# Questions for a minibinder against acyl carrier protein

The target is acyl carrier protein from *Balneatrix alpica*.

Target sequence: MSLIALLQQQFPEAQLDSADPHLAMGSFAAWDSMGHFNLMLLIEQHYEVRFEPEELSECRSLAQIRAALQAKGVTSV

Starting binder sequence: SNLSAEEIIAKMEEIIKALEELEAFVKAKKLDPNLEYMLDRYHEYWPWRLKKVKKDGEGAEEILEMMEEFFAFLVKLTKEVEEELKQ

The predicted pose of the binder on its target:
């Protein structure tokens, strides 16, 4: 399952452009602070990783999330 | 709101204490493993945010508002889970 699929799972009514390199918190109304925190927990459970509090606070774009996952050894993001 | 920094920090501490009580309740009742997981993650994250606010002072009111919103969400979710278990 890709990060885009997890994003769609968290925000089922969102119209996602999977080619948009700038998807981040605030890209649409449902993706607010609470939606983002819950998204990060969903990602954490899917890839069986644990984000540090700094990462939970500072990773706000798909690009940043992807980089954090890759740094933790997740290769299929 | 024109709360002092001390008042804001005190409110954050109250929310964290309430979160601990909610977590204990959810665990004792074995309501839902996903809810237990969420509460555990919030219990790690919000004390970290409070420590940052005490150190930096930045965005204290905004962070308090986020914590209040998140806690209300968790209470609502807990009530929904309890309602499902009545069946």
């Amino acid at each position: 399952m890709s990060l885009i699929a997890l994003l769609q799972q968290q925000f089922p009514e969102a119209q996602l452009d999977s080619a948009d390199p700038h998807l981040a918190m605030g890209s649409f109304a449902a993706w607010d602070s609470m939606g983002h925190f819950n998204l990060m927990l969903l990602i954490e459970q899917h890839y069986e990783v644990r984000f540090e509090p700094e990462e939970l606070s500072e990773c706000r774009s798909l690009a940043q999330i992807r980089a954090a996952l890759q740094a933790k050894g997740v290769t299929s993001v | 709101s024109n709360l002092s920094a001390e008042e804001i920090i005190a409110k954050m501490e109250e929310i964290i204490k309430a979160l601990e009580e909610l977590e204990a309740f959810v665990k004792a009742k074995k309501l839902d493993p996903n809810l237990e997981y969420m509460l555990d993650r919030y219990h790690e994250y919000w004390p970290w945010r409070l420590k940052k606010v005490k150190k930096d002072g930045e965005g204290a009111e905004e962070i308090l508002e986020m914590m209040e919103e998140f806690f209300a969400f968790l209470v609502k979710l807990t009530k929904e889970v309890e309602e499902e278990l009545k069946q």

Everything said here about structure and binding is a structural model's prediction: likely, but not tested by experiment.

## Y37A/R41P/E69A

What does Y37A/R41P/E69A do to the binder's predicted affinity for the target? It lowers it by a large margin, so the starting design remains the best design so far. In that design, Y37 on helix 2 lies against the target's L41 and Q45 and hydrogen-bonds to E44, while R41 pairs its charge with E44 and hydrogen-bonds to the backbone of F51. E69, on helix 3, only grazes M34. With all three mutations, the model can no longer place the binder with confidence. Proline tends to break helices, so R41P is a likely culprit, but the round cannot separate it from its companions.

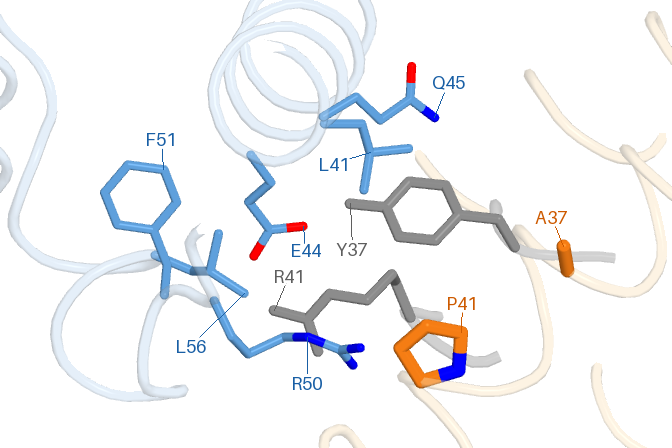
R41P and Y37A, with the old side chains in gray, the new ones in orange and the target's L41, E44, Q45, R50, F51 and L56 in blue. Each close-up shows one of several predicted models, with close polar atoms joined by dashes; the text counts only contacts that most of the models share.

## D32S/D40E/E84A

Does the binder attach to the target better than before with D32S/D40E/E84A? Yes, it is predicted to attach better, and all three mutations carry forward in the best design so far. On helix 2, D40 forms a salt bridge with the target's R50, and E40 keeps it, as an acid of either length can. Binder positions 32, in a loop, and 84, on helix 3, have no steady contact before or after. Y37 now also lies against the target's E44. These small differences don't show which mutation helps.

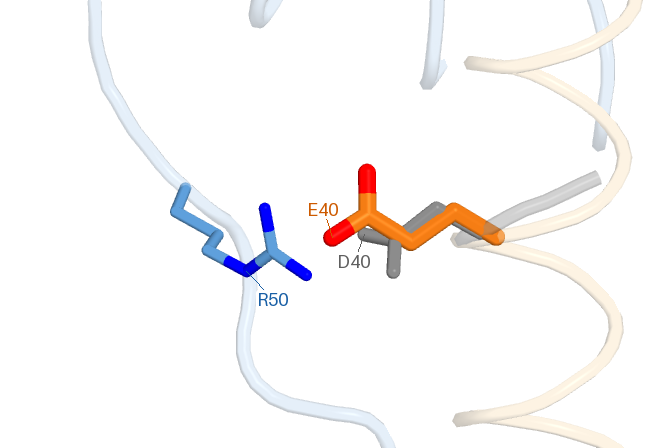
D40E beside the target's R50.

## Y42W

What is the expected effect of Y42W on binding? It is expected to diminish it, so Y42 stays. This helix 2 tyrosine rests on the target's F37 and hydrogen-bonds to N38. W42 still rests on F37 but loses the bond to N38. The bulkier tryptophan may simply fit less well here, though the contacts alone don't settle the matter.

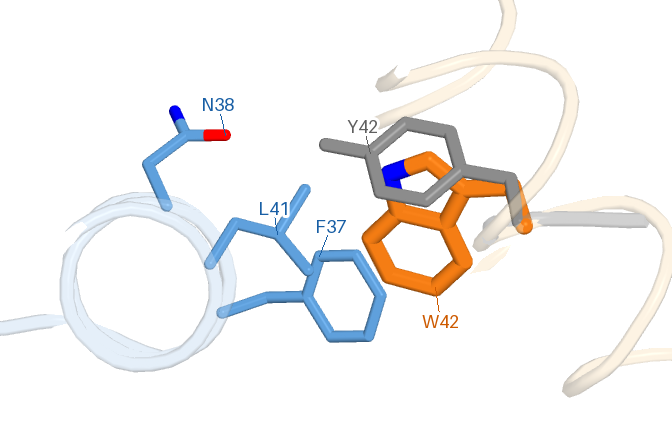
Y42W near the target's F37, N38 and L41.

## Y37F/R49F/F73R

Hypothetically, would Y37F/R49F/F73R make this binder better or worse at binding the target? Much worse, by the model's estimate, and the best design so far is unchanged. Y37 packs against the target's L41, E44 and Q45 and hydrogen-bonds to E44; on helix 3, F73 covers M34. R49, on helix 2, lies near R60, a like charge. The changed binder has no reliable predicted position. F73R puts a charge where a greasy ring met a greasy methionine, and Y37F removes a hydroxyl; either could contribute.

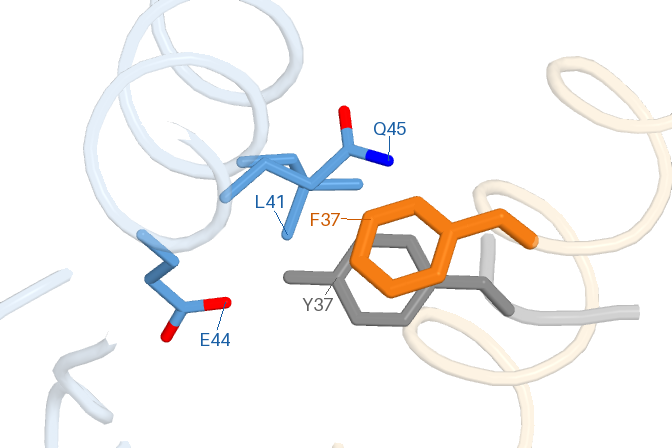
Y37F near the target's L41, E44 and Q45.

## Y37H/M66L/E69D

What does Y37H/M66L/E69D do to predicted affinity? It reduces it, and none of the three is kept. H37 holds on to the hydrogen bond with the target's E44 and the packing on Q45, but no longer packs on L41. On helix 3, L66 sits more firmly on S33 than M66 did, and D69 grazes M34 just as E69 did. The smaller ring at 37 covering less of the target is a plausible reason, though not an isolated one.

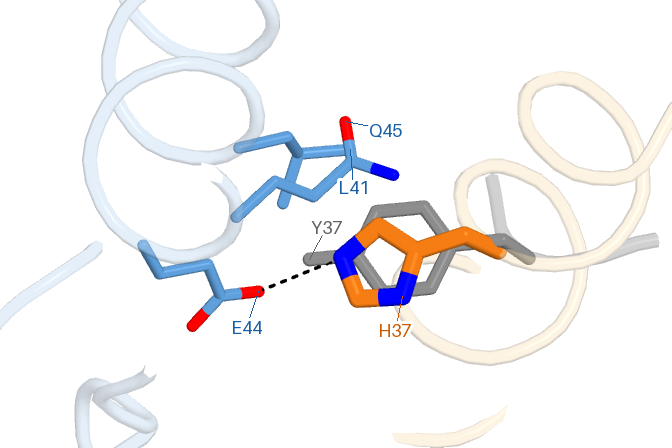
Y37H near the target's L41, E44 and Q45.

## N34A/Y37I/W48F

Would the binder hold the target better after N34A/Y37I/W48F? No, the prediction is far weaker attachment, and the best design so far stands. All three positions are on helix 2. N34 lightly touches the target's Q45, Y37 bonds to E44, and W48 spreads over P53, E54 and S57. Afterward the model finds no dependable placement. Isoleucine cannot make tyrosine's side-chain hydrogen bond, and phenylalanine is smaller than tryptophan, so both may matter.

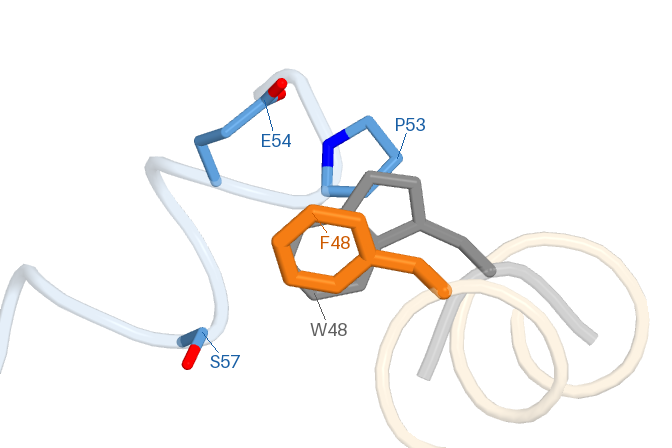
W48F near the target's P53, E54 and S57.

## Y42E

What effect on binding should we expect from Y42E? An enhancing one: the model favors it, and E42 joins the best design so far. The hydrogen bond to the target's N38 disappears, while contact with F37 remains. Losing a bond would not suggest a gain, so the listed contacts leave this result unexplained.

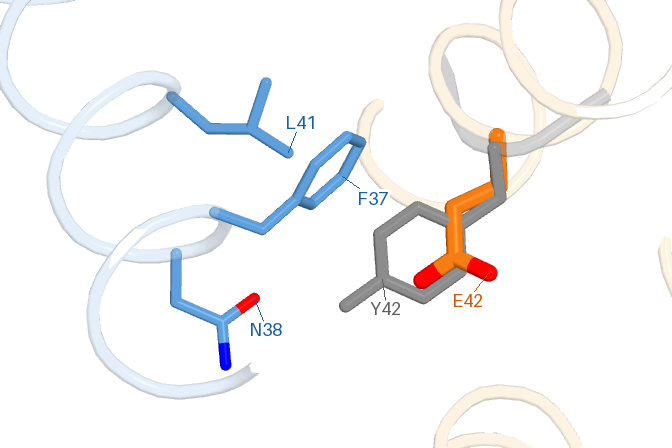
Y42E near the target's F37, N38 and L41.

## E44R

Suppose E44R is made alone: is the binder better or worse at binding the target? Much worse, the model predicts, so E44 stays. This helix 2 glutamate forms a salt bridge with the target's R50 and rests on P53, despite having the acidic E52 nearby. With arginine, the confident placement is gone. The likely reason is charge: R44 would repel R50 where E44 attracts it.

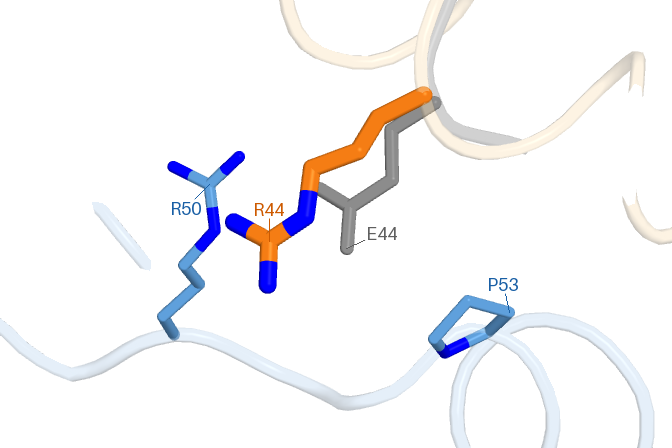
E44R laid onto the earlier design's pose, near the target's R50 and P53.

## E44L

And what does E44L, with no charge at all, do to affinity for the target? It is predicted to reduce it severely, and E44 is kept again. The binder shifts on the target, and L44 ends up with no steady contact. Leucine cannot form a salt bridge with the target's R50, which probably accounts for much of the loss.

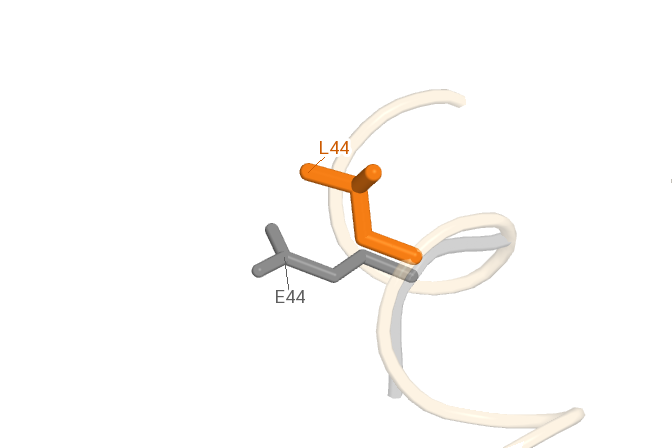
E44L with the old binder laid onto the new pose; no target residue is close enough to be drawn.

## L19I/M38L/M66E

Does L19I/M38L/M66E help the binder attach? No, it is expected to attach far less well, and the best design so far holds. L19, on helix 1, has no steady contact with the target. M38, on helix 2, brushes the target's N38 and L41, and M66 packs on S33. The new version has no trustworthy pose. M66E, which swaps a nonpolar side chain for a charged one, is the most drastic change, but the round doesn't isolate it.

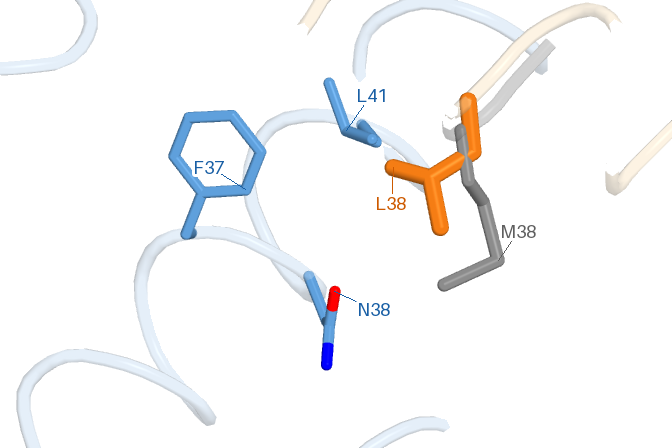
M38L laid onto the earlier design's pose, near the target's F37, N38 and L41.

## M38A/E42M/L77K

What is the expected effect of M38A/E42M/L77K on binding? A strongly harmful one, so the mutations are dropped. Yet M42 still packs on the target's F37, and A38 still grazes L41, though no longer N38. Position 77, on helix 3, makes no steady contact either way. R49 even gains a hydrogen bond to S57, while E44 loses its packing on P53. The smaller A38 may fill the surface less well, but these changes look too modest to explain so large a drop.

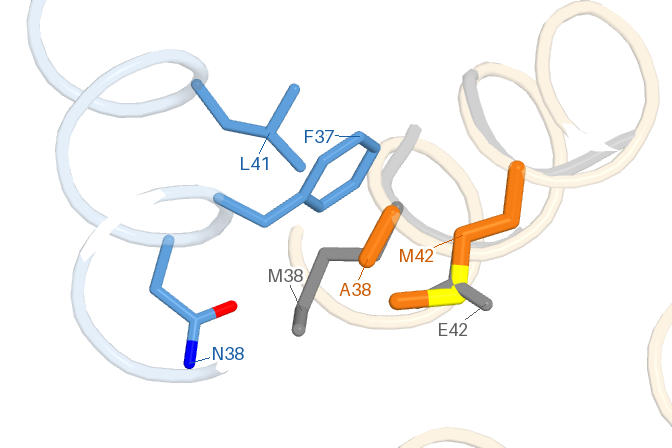
E42M and M38A near the target's F37, N38 and L41.

## E40T/R41F/E42D

Would E40T/R41F/E42D make the binder better or worse? Far worse, according to the model, and nothing changes in the best design so far. R41 has a salt bridge with the target's E44 and a hydrogen bond to the backbone of F51; E40 lightly touches R50, and E42 packs on F37. The altered binder cannot be placed with confidence. R41F gives up the positive charge that pairs with E44, a probable but unisolated cause.

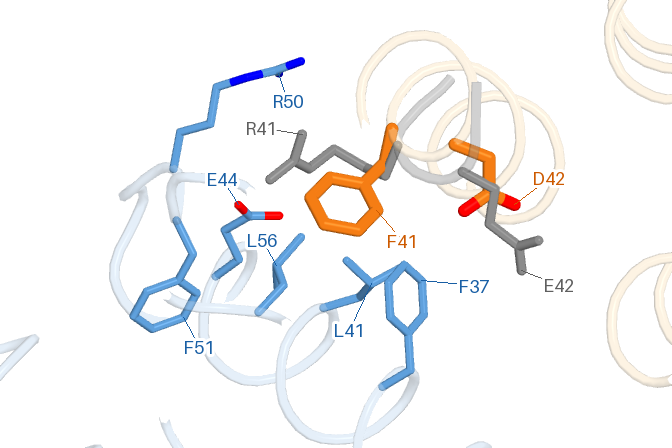
R41F and E42D laid onto the earlier design's pose, near the target's F37, L41, E44, R50, F51 and L56.

## Y45W

What does Y45W do to predicted affinity for the target? It cuts it heavily, so Y45 remains. On helix 2, this tyrosine packs among the target's F37, P53, L56 and S57. Tryptophan is aromatic too, yet the model loses its confident pose. Since this mutation is alone, the larger side chain is a reasonable suspect: there may be no room for it.

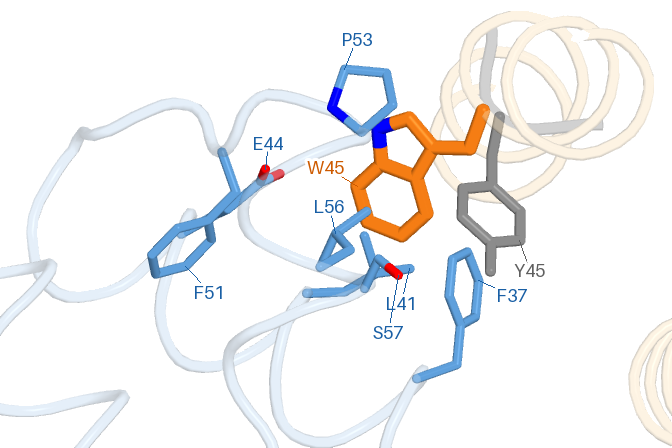
Y45W near the target's F37, L41, E44, F51, P53, L56 and S57.

## M66L

Does M66L, on its own, let the binder attach better than before? No, much less well by prediction, and M66 stays. L66 loses the contact with the target's S33, and neighboring F70 lets go of S33, M34 and F37. K76 picks up packing on M34, seemingly poor compensation. Both side chains are nonpolar, so their chemistry doesn't make clear why the swap is so disruptive.

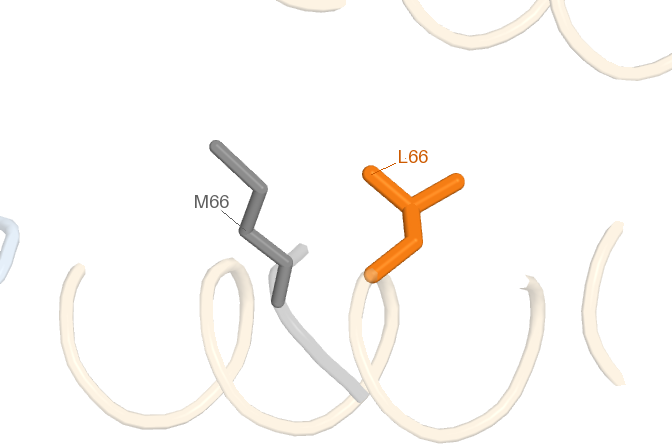
M66L with the old binder laid onto the new pose; no target residue is close enough to be drawn.

## R41Q/Y45F/F70L

What should we expect R41Q/Y45F/F70L to do to binding? Diminish it greatly, says the model, leaving the best design so far in place. R41 pairs with the target's E44, Y45 packs on F37, P53, L56 and S57, and F70 on helix 3 covers S33, M34 and F37. No confident pose survives. Glutamine is polar but uncharged, so the salt bridge to E44 cannot form; the other two mutations may share the blame.

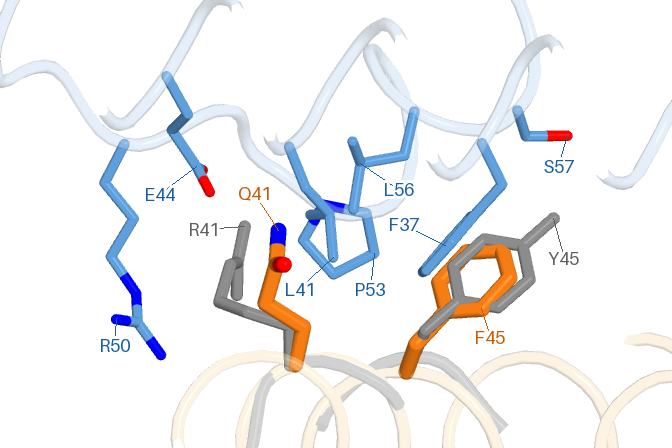
R41Q and Y45F laid onto the earlier design's pose, near the target's F37, L41, E44, R50, P53, L56 and S57.

## E40F/R41L/F73M

Would E40F/R41L/F73M improve this binder or harm it? Harm it badly, in the model's view, so all three are set aside. E40 and R41 face the target's charged R50 and E44, and F73 packs on M34. Once again the predicted pose becomes unreliable. Two charged side chains become nonpolar beside charged partners, which likely costs binding, though F73M may contribute.

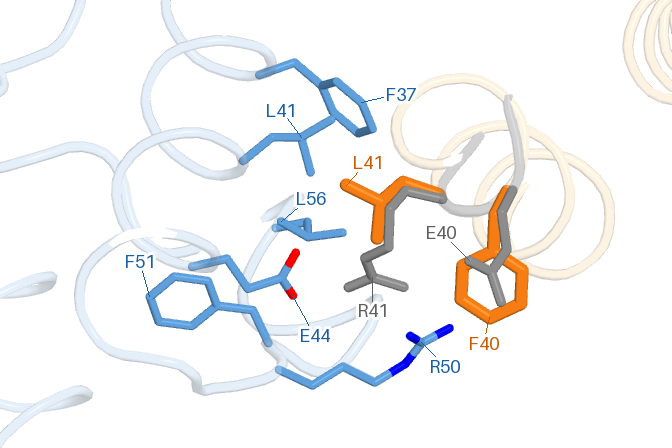
R41L and E40F laid onto the earlier design's pose, near the target's F37, L41, E44, R50, F51 and L56.

## E40D/R49K/E69D

What does E40D/R49K/E69D do to affinity for the target? It leaves it about where it was, by prediction, and the best design so far is retained. D40 forms a salt bridge with the target's R50, K49 hydrogen-bonds to S57, and Y37 gains a hydrogen bond to the backbone of L41. D69 touches M34 more lightly than E69. Each mutation preserves its charge, which may be why the set is tolerated, but the added bonds bring no predicted gain.

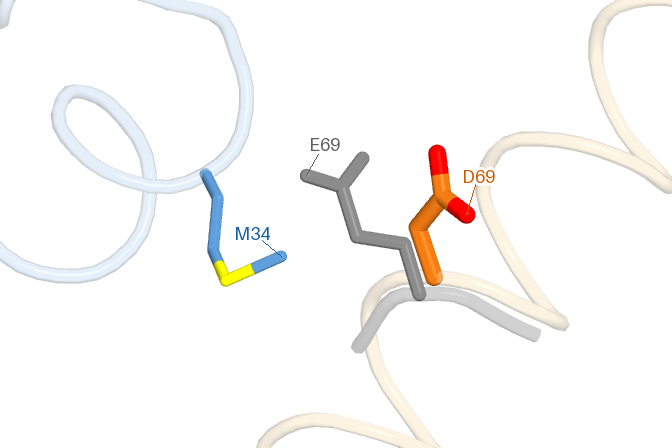
E69D near the target's M34.

## E44K

Does E44K help the binder attach to the target? No, it is predicted to attach far less well, and E44 stays put. As with arginine, a positive side chain replaces the partner of the target's R50, and the confident pose vanishes. Repulsion between like charges is again the likely reason.

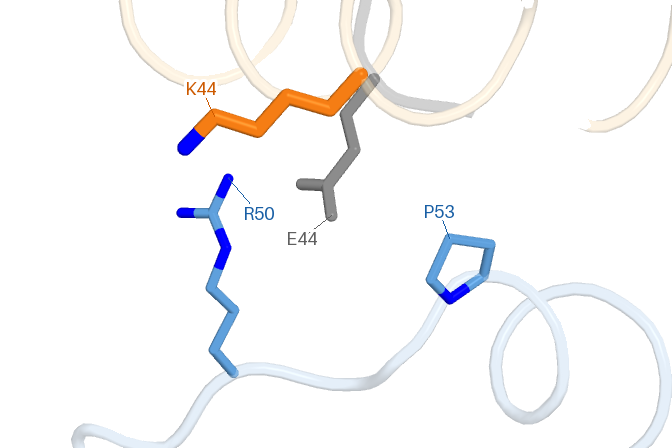
E44K laid onto the earlier design's pose, near the target's R50 and P53.

## M38F/R49Q/E69D

What effect is expected from M38F/R49Q/E69D? A large loss of binding, so the best design so far is unchanged. M38 grazes the target's N38 and L41, R49 grazes S57, and E69 packs on M34. The model cannot settle on a pose for the new version. E69D was tolerated in other company, so suspicion leans toward the bulkier F38 or the uncharged Q49, without proof.

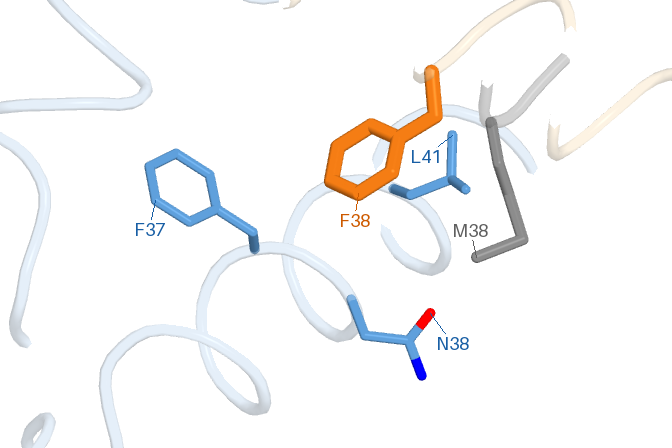
M38F near the target's F37, N38 and L41.

## The best design overall

The best design overall is the start with D32S/D40E/E84A and Y42E, and it is predicted to bind better than the start.

Final binder sequence: SNLSAEEIIAKMEEIIKALEELEAFVKAKKLSPNLEYMLEREHEYWPWRLKKVKKDGEGAEEILEMMEEFFAFLVKLTKEVEEALKQ

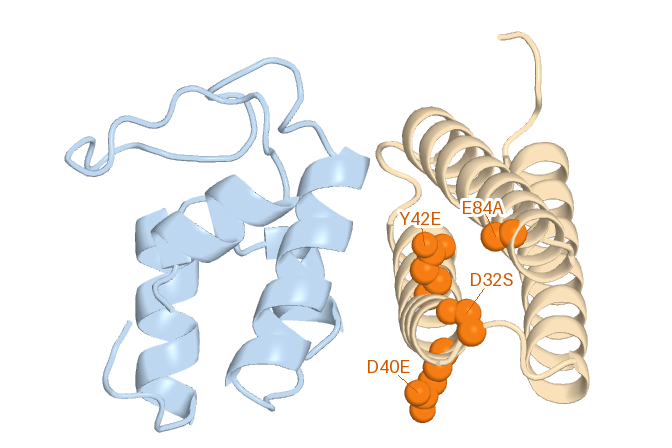
The whole final complex, with the target in pale blue, the binder in pale orange and the side chains that differ from the start as orange spheres.

## What does this target want from a binder?

The predictions favor a helix 2 that matches the target's charges and a helix 3 that covers its nonpolar patch. The clearest lesson is at binder position 44: keep the glutamate facing the target's R50, since arginine, lysine and leucine each fail alone. Position 40 also suits an acid, either D or E. At 41, arginine answers the target's E44; every replacement fares badly, though always alongside other mutations.

Aromatic side chains matter too. Y45 looks closely fitted, as even tryptophan alone is predicted to fail. Keeping Y37 and W48 is favored, with less certainty, because their replacements were only tried in groups. Position 42 is different: glutamate is preferred to tyrosine, and tryptophan is worse, while the groups containing aspartate or methionine don't settle those choices.

On helix 3, keep M66, where leucine alone is predicted to be very costly, and keep F70 and F73 over the target's S33, M34 and F37, though those two were never tested singly. M38 is best left alone on similarly shared evidence. Avoid reversing charges beside R50, adding bulk at 42 or 45, and assuming that an extra hydrogen bond must improve the predicted binding.